User: How does an antibody grip a mostly helical surface where greasy side chains lie among charged ones? My target is the archaeal transcription factor Pcc1.

Target sequence: MKSISEEKVSGSAMLRLNFASQRRANAAYHALLAEADFSHRGGSIVKLEGKSVVVEINADDPVSLRASLNSYLRLMHIIKSVDQDIG

Starting antibody Fv: VH: QVQLQQSGPELVRPGVSVKISCKGSGYTFTNHILHWVKQSHAKSLEWIGVFFPGLGGANYNQKFKGRATMTVDKSSSTAYMELARLTSEDSAIYYCARFGRISESGNALDYWGQGTSVTVSS VL: DIVLTQSPASLAVSLGQRATISCRASESLELFGFNDLNWFQQKPGQPPKLLISAATNLASGVPARFIGSGSGTDFSLNIHPVEEDDTAMYFCQQMHPLPWTFGGGTKLEIK

In silico complex, binder last:
Amino acid sequence: MKSISEEKVSGSAMLRLNFASQRRANAAYHALLAEADFSHRGGSIVKLEGKSVVVEINADDPVSLRASLNSYLRLMHIIKSVDQDIG
Amino acid sequence: QVQLQQSGPELVRPGVSVKISCKGSGYTFTNHILHWVKQSHAKSLEWIGVFFPGLGGANYNQKFKGRATMTVDKSSSTAYMELARLTSEDSAIYYCARFGRISESGNALDYWGQGTSVTVSS
Amino acid sequence: DIVLTQSPASLAVSLGQRATISCRASESLELFGFNDLNWFQQKPGQPPKLLISAATNLASGVPARFIGSGSGTDFSLNIHPVEEDDTAMYFCQQMHPLPWTFGGGTKLEIK
């Protein structure tokens, strides 16, 4: 049985970016995978799902969760700002 | 090793354009976002914009929008930034730069080209 | 646009002493407890070199005597002990929001 203390700081987040085409989503997927790769990335998974890129973040404490969220959100914001300009 | 190699110095007259190159090596060029930064003689640094080779699009600082144009030649892993209608205020060193990995640099501009000096002289 | 104001514009510090460089943002840089403020070192004829990211994170290969601190609108870079190789320009930079902006720079000289 897990104790209550072993689970009290866990958290998760899911971020989804949608694109007009799978080609655009694929470019974003590779950028997110390449630039945001942590040495301890066992807490996050980057997926390509059709025309979308999904990032699933699981963290054991709030500091790690915030660090991961901020990193992915920054990259996603840049990618989206560039994607909106081309179309 | 990640390297960003820029084109050589430019001496130009007012009113013309300059096109600066930035060749990336040691990484998958199309998977990384590239930034351009201006450093004036007074040591001020200004972010010009960002280009993503994988999508082929850019986002420009409004200060440079309409004068700066960012392009890429994917086959040579070379990005370009062209600046039009130059004045003496455009005399500066221009850098291309790329994020480092989060584990190494916290997802910040860790890789820089050597810089391209542009001198606008009448 | 967020304005970053560095102080002092220049300072001279004796070898082995402490240098403190301040960066003040015109708006809070804090988002969910995260402060997207970087510090760069630039020696003559060289591009900027990243020292600190996210206000406090030491970049790979940078000596631990470089210490970033602060949050919200007030940030500092401390160098202790200063070494002769630390003679350079130092810049702060914010990465939230676009457009990204830099401080005006601080020249550090070692006596």
């Amino acid at each position: 049985m897990k104790s209550i203390s072993e689970e009290k700081v866990s958290g998760s987040a899911m971020l989804r970016l949608n694109f007009a085409s799978q080609r655009r989503a694929n470019a974003a997927y590779h950028a997110l995978l390449a630039e945001a790769d942590f040495s301890h990335r066992g807490g996050s998974i980057v997926k390509l799902e059709g025309k979308s890129v999904v990032v699933e973040i699981n963290a054991d404490d709030p500091v790690s969760l915030r660090a991961s969220l901020n990193s992915y959100l920054r990259l996603m914001h840049i990618i989206k700002s560039v994607d909106q300009d081309i179309g | 090793q990640v390297q960003l190699q820029q084109s050589g110095p430019e001496l130009v007259r007012p009113g013309v354009s300059v096109k600066i190159s930035c060749k990336g090596s040691g990484y998958t060029f199309t998977n990384h976002i590239l930034h351009w930064v201006k450093q004036s003689h007074a040591k001020s640094l200004e972010w010009i914009g960002v280009f993503f080779p994988g999508l082929g699009g850019a986002n420009y600082n409004q200060k440079f929008k309409g004068r700066a144009t960012m392009t890429v030649d994917k086959s040579s892993s070379t990005a370009y930034m062209e600046l039009a209608r130059l004045t003496s205020e455009d005399s500066a060193i221009y850098y291309c730069a790329r994020f480092g990995r989060i584990s190494e640099s916290g997802n910040a501009l860790d890789y820089w080209g050597q810089g391209t000096s542009v001198t606008v002289s009448s | 646009d967020i304005v970053l104001t560095q102080s002092p514009a220049s300072l001279a510090v004796s070898l082995g002493q402490r240098a403190t460089i301040s960066c003040r943002a015109s708006e809070s840089l804090e988002l969910f407890g995260f402060n997207d403020l970087n510090w760069f070192q630039q020696k003559p004829g060289q591009p900027p070199k990243l020292l600190i990211s996210a206000a406090t994170n030491l970049a790979s290969g940078v000596p631990a005597r470089f210490i970033g601190s602060g949050s919200g609108t007030d940030f500092s870079l401390n160098i202790h002990p200063v070494e002769e190789d630390d003679t350079a320009m130092y810049f702060c930079q914010q990465m939230h929001p676009l457009p990204w902006t830099f401080g005006g720079g601080t020249k550090l000289e070692i006596k």

Expert: It has to cover nonpolar patches while giving any buried polar groups a partner. The structures and outcomes here are all computed, so experiments might tell a different story. H: and L: mark the binder's heavy and light chains, each numbered sequentially, and residues without a prefix belong to the target.

User: What does H:N31R+H:S103Y do? H:Asn31 in CDR-H1 rests against His30, and H:Ser103 in CDR-H3 grazes Asp37 and Ser39.

Expert: Predicted binding is reduced. The arginine still meets His30 and the tyrosine reaches Phe38 and Arg41, but neither swap can be blamed individually.

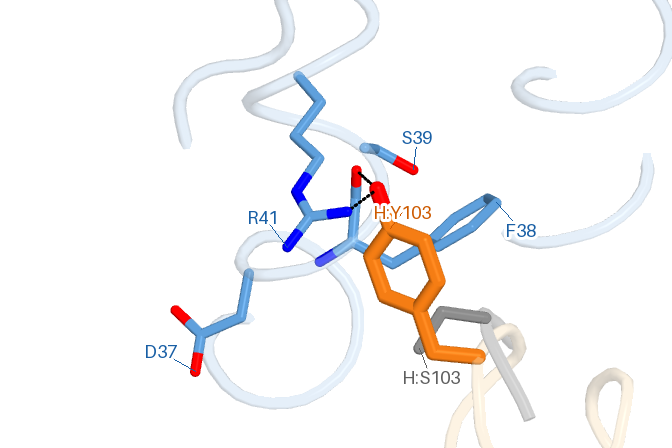
H:S103Y near Asp37, Phe38 and Arg41, with the old side chain gray, the new one orange and target residues blue. Here and below, any dashes link polar atoms that lie close in one sampled model; the text counts only contacts that most of the models share.

User: And L:F32L? This CDR-L1 phenylalanine makes a backbone hydrogen bond to Arg66.

Expert: Predicted binding is essentially unchanged. Leucine keeps the bond, which needs no aromatic ring. The starting design stays.

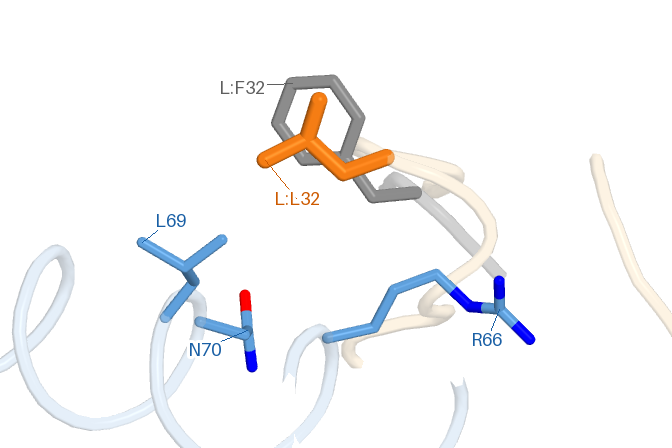
L:F32L beside Arg66, Leu69 and Asn70.

User: H:Gly57 in CDR-H2 brushes Val82 and Ile86. How does H:G57H fare?

Expert: The modelled interface deteriorates sharply, and the candidate has no reliable placement. The loop may need glycine's small size or backbone freedom, though no contacts are available to confirm that.

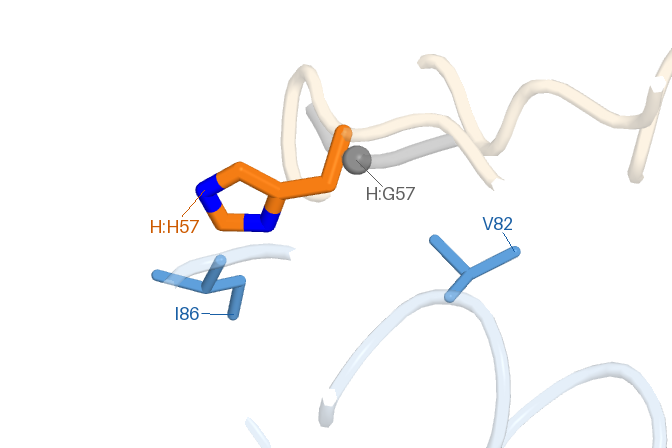
H:G57H with Val82 and Ile86.

User: What about H:N31L alone, at the His30 contact?

Expert: It underperforms in silico. Leucine still touches His30. H:Ser103 gains Phe38 and H:Asn107 gains Arg74, while H:Val50 loses Ile78. Both candidates replacing this asparagine fall behind, so a compact polar residue may suit the spot.

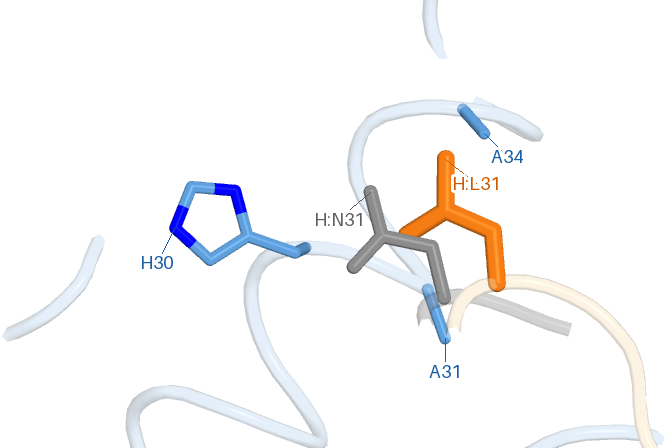
H:N31L near His30, Ala31 and Ala34.

User: H:Leu55 in CDR-H2 lies against Arg24, Ala27, Asp83 and Ile86. What happens with H:L55V?

Expert: This is a poorer predicted binder, with an uncertain pose. Valine is shorter and branches closer to the backbone, so it may be unable to span that patch.

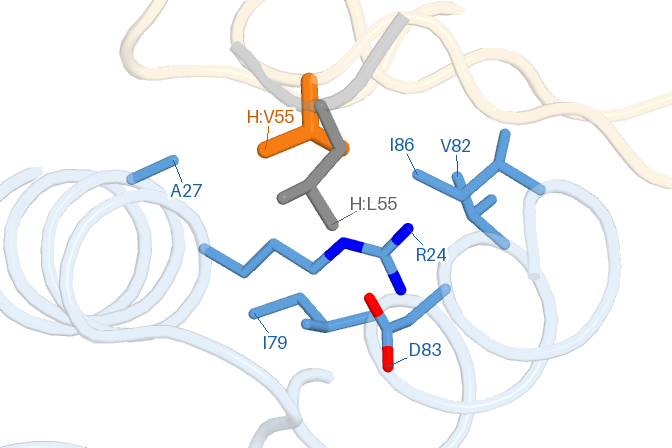
H:L55V laid onto the earlier design's pose, with Arg24, Ala27, Asp83 and Ile86.

User: L:Met95 in CDR-L3 leans on Arg74. How about L:M95Y?

Expert: The modelled interface improves, making this the best design so far. Tyrosine keeps the Arg74 contact, while L:Leu31 gains a backbone hydrogen bond to Asn70 and L:Phe32 settles against that residue. An aromatic ring plausibly makes a good surface for arginine's flat, charged end.

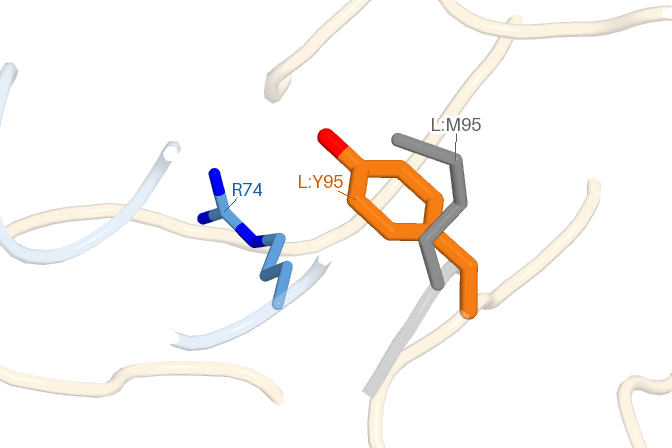
L:M95Y next to Arg74.

User: On that design, what does H:N59R+H:R101G do? H:Asn59 in CDR-H2 touches Ser81, and H:Arg101 in CDR-H3, initially paired with Asp37, now has no lasting contact.

Expert: The pair is predicted to be harmful. H:Arg59 keeps Ser81 and forms a salt bridge with Asp85, the glycine has no stable partner, and H:Phe52 loses Val82. An exposed salt bridge may be worth little, or glycine may loosen the loop.

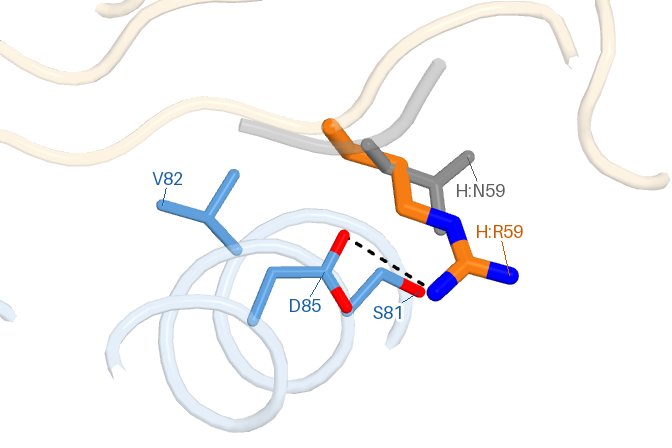
H:N59R with Ser81, Val82 and Asp85.

User: And H:A58F+H:E104Y? H:Ala58 in CDR-H2 skims Ser81 and Val82, while H:Glu104 in CDR-H3 skims Phe38 and His40.

Expert: Predicted binding is about the same, so neither swap is kept. The phenylalanine only brushes Val82 and Asp85, and the tyrosine lies against Ser64 and Ala67. H:Arg101 gains hydrogen bonds to Tyr72 and the Glu35 backbone, but H:Val50 loses Ile78 and H:Asn59 loses Ser81. Gains and losses may cancel.

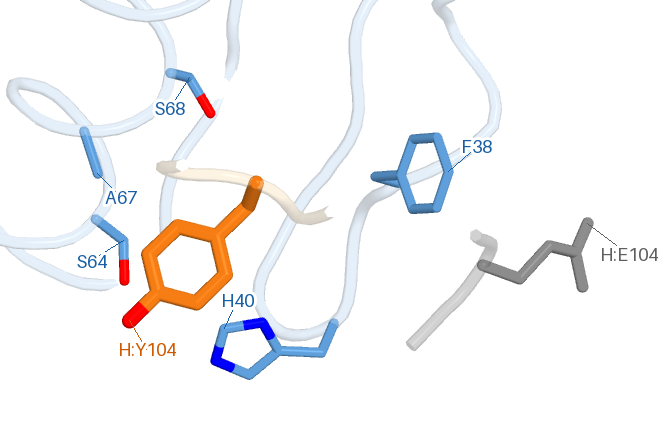
H:E104Y with the old binder laid onto the new pose, showing Phe38, His40, Ser64 and Ala67.

User: L:Phe34 in CDR-L1 covers Arg66, Ala67 and Asn70. What comes of L:F34V?

Expert: Predicted binding is improved, and the swap is carried forward. Valine retains only Asn70, but L:Phe32 reaches Leu69, L:Asp36 hydrogen-bonds to Asn70, and H:Arg101 bonds to the Glu35 backbone. A smaller side chain probably lets its neighbors settle against the helix.

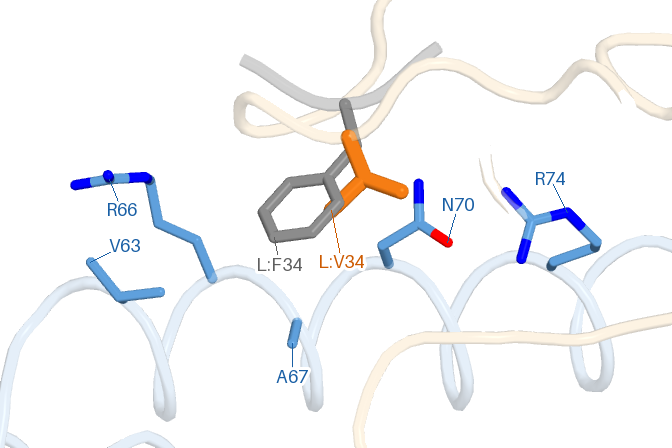
L:F34V near Arg66, Ala67 and Asn70.

User: What about H:S103G+L:Y95H? The serine now grazes Phe38, and the tyrosine lies against Arg74 with a backbone hydrogen bond to it.

Expert: Together they are predicted to be harmless, but bring no clear gain and are dropped. Glycine still grazes Phe38, and the new histidine scarcely reaches Arg74. L:Leu31 and L:His96 pick up that arginine, perhaps compensating, while H:Phe99 loses it and H:Arg101 loses Glu35.

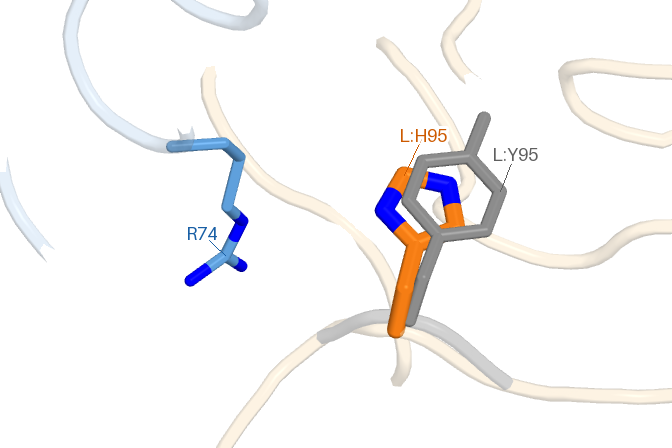
L:Y95H beside Arg74.

User: And L:V34H+L:Y95D, replacing the valine on Asn70 and the tyrosine on Arg74?

Expert: This candidate underperforms the best design so far in silico. Histidine touches Ala67 and Asn70, and aspartate forms a salt bridge with Arg74, while H:Phe99 loses Arg74 and H:Ile33 loses Leu75. Renewed bulk at L:34 or the cost of stripping water from aspartate could be responsible.

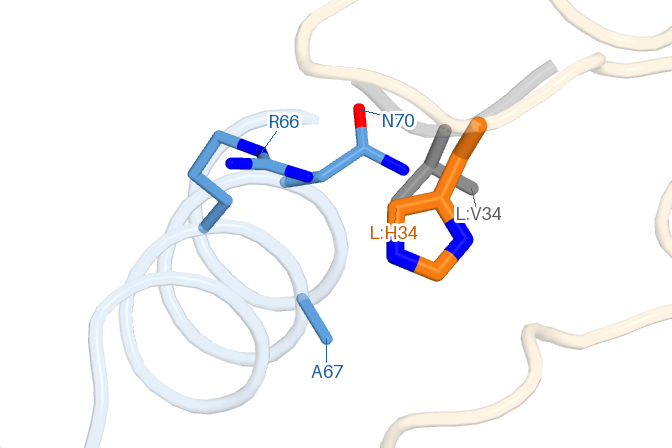
L:V34H with Arg66, Ala67 and Asn70.

User: How does H:F52L+L:P97K fare? H:Phe52 in CDR-H2 contacts Ala27, Ala31, Ile79 and Val82, whereas L:Pro97 in CDR-L3 has no consistent partner.

Expert: It is a better predicted binder and becomes the best design so far. Leucine keeps Ile79 and Val82, and lysine finds no regular contact. H:His32 gains Ala34 and a hydrogen bond to Glu35, though H:Ile33 loses Leu75 and H:Phe99 loses Arg74. Leucine may fit between the helices more easily, but lysine could also act through loop shape.

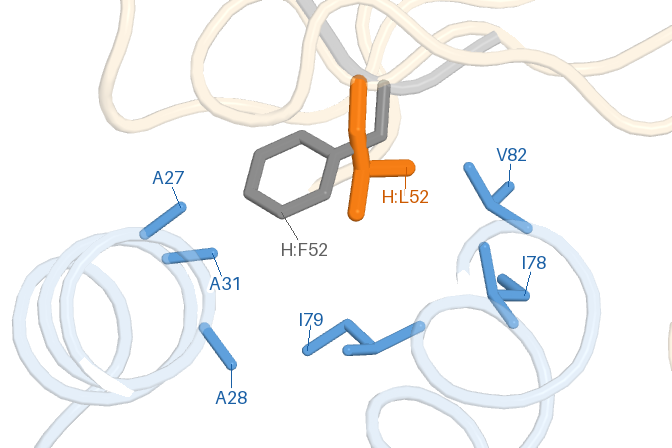
H:F52L among Ala27, Ala31, Ile79 and Val82.

User: What of H:G54A+L:L98Q? H:Gly54 in CDR-H2 just reaches Ala27, and L:Leu98 in CDR-L3 rests on His77.

Expert: The modelled interface deteriorates. Alanine sits against Ala27, and glutamine trades the His77 contact for a hydrogen bond to Ser81. Lost nonpolar cover or a strained CDR-H2 turn might explain it.

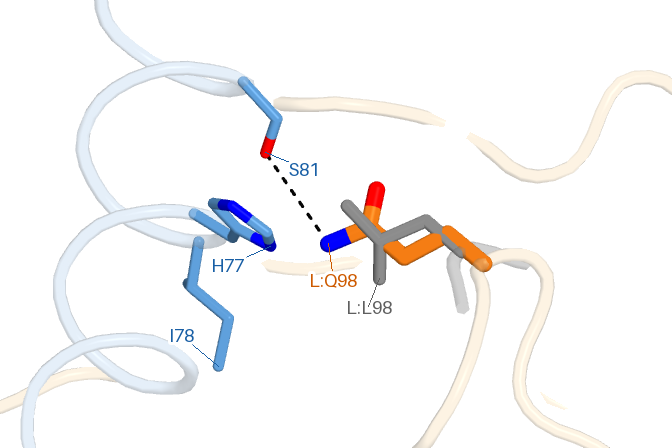
L:L98Q near His77, Ile78 and Ser81.

User: And H:I33L+L:D36N? H:Ile33 in CDR-H1 touches Ile78. L:Asp36 in CDR-L1 hydrogen-bonds to Asn70 and lies against Arg74 in a salt bridge.

Expert: This candidate outperforms in silico, and both swaps are kept. Leucine holds Ile78 and makes a backbone hydrogen bond to Glu35, while asparagine hydrogen-bonds to Asn70 and Arg74. The H:Ala58 backbone bonds to Asp85, H:Asn59 switches its bond from Asp85 to Ser81, and H:Leu52 loses Ile79. Neutral hydrogen bonding appears sufficient at Arg74, though either swap could supply the gain.

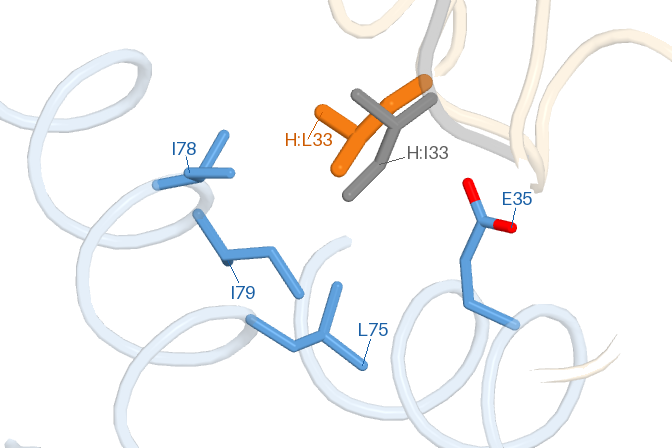
H:I33L with Glu35, Leu75 and Ile78.

User: What does H:L33V+H:I102K do? Besides that leucine on Glu35 and Ile78, it replaces CDR-H3's H:Ile102, which nestles among Glu35, Ala36, Tyr72 and Leu75 and bonds backbone to backbone with Glu35 and Asp37.

Expert: Predicted binding is reduced. Valine keeps the Glu35 bond but loses Ile78, and lysine retains only Ala36. Valine is probably too short, and a charge may suit that largely nonpolar niche poorly, but their effects cannot be separated.

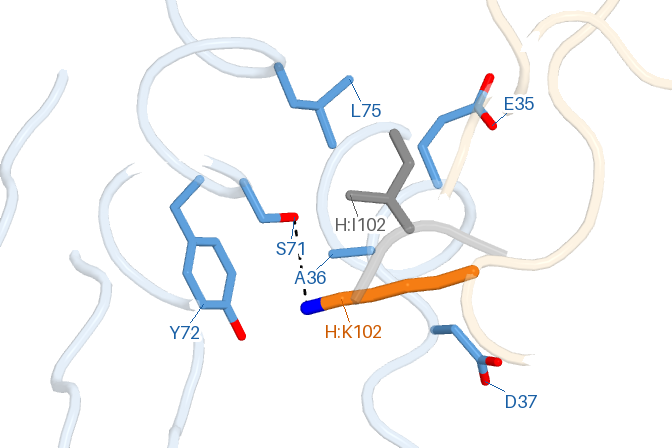
H:I102K with Glu35, Ala36, Asp37, Tyr72 and Leu75.

User: L:Leu31 in CDR-L1 lightly touches Asn70 and Arg74. What about L:L31V?

Expert: Predicted binding is effectively unchanged, and leucine stays. Valine makes the same glancing contacts, suggesting that this side chain contributes little.

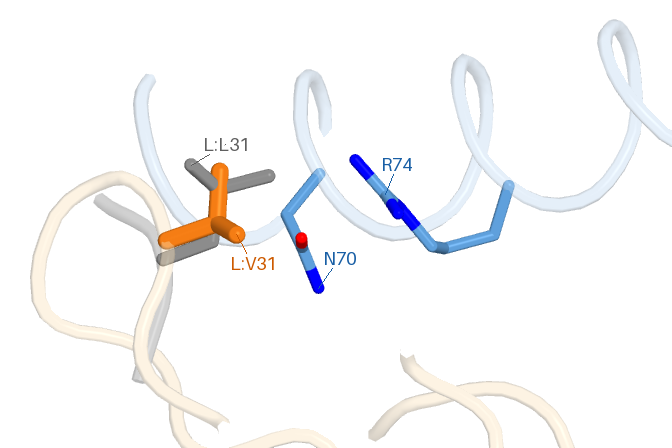
L:L31V near Asn70 and Arg74.

User: Which design comes out best overall?

Expert: The one carrying H:I33L+H:F52L+L:F34V+L:D36N+L:M95Y+L:P97K. It is a far better predicted binder than the start, and its interface is modelled with confidence.

Final sequence: VH: QVQLQQSGPELVRPGVSVKISCKGSGYTFTNHLLHWVKQSHAKSLEWIGVFLPGLGGANYNQKFKGRATMTVDKSSSTAYMELARLTSEDSAIYYCARFGRISESGNALDYWGQGTSVTVSS VL: DIVLTQSPASLAVSLGQRATISCRASESLELFGVNNLNWFQQKPGQPPKLLISAATNLASGVPARFIGSGSGTDFSLNIHPVEEDDTAMYFCQQYHKLPWTFGGGTKLEIK

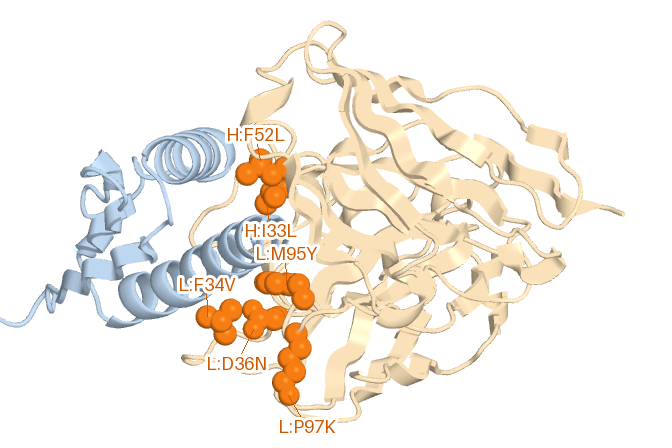
The final complex, with the target pale blue, the binder pale orange and side chains that differ from the start as orange spheres.

User: So what does this target want from a binder?

Expert: The predictions favor nonpolar cover along the helix bearing Ile78 and Val82. H:Leu33, H:Val50, H:Phe99 and L:Trp100 gather around Ile78, H:Leu52 and H:Leu55 cover Val82, and L:Leu98 rests on His77. H:Ile102 lies against Tyr72 and Leu75 while its backbone pairs with Glu35 and Asp37.

At the polar positions, the favored design places an aromatic ring at L:95 against Arg74, a neutral amide at L:36 bonding to Asn70 and Arg74, and a small nonpolar side chain at L:34. H:His32 bonds to Glu35, and CDR-H3 to Ser64 and Ser71. L:31 and L:32 tolerate the smaller nonpolar residues tried.

The predictions argue most strongly against histidine in place of H:Gly57, and also against shortening H:Leu55 or putting leucine at H:31. More tentatively, since these swaps come in pairs, they disfavor valine at H:33, lysine at H:102 and glutamine at L:98. Both candidates whose swaps introduce a salt bridge are poorer predicted binders, so fit seems a better guide here than charge pairing alone.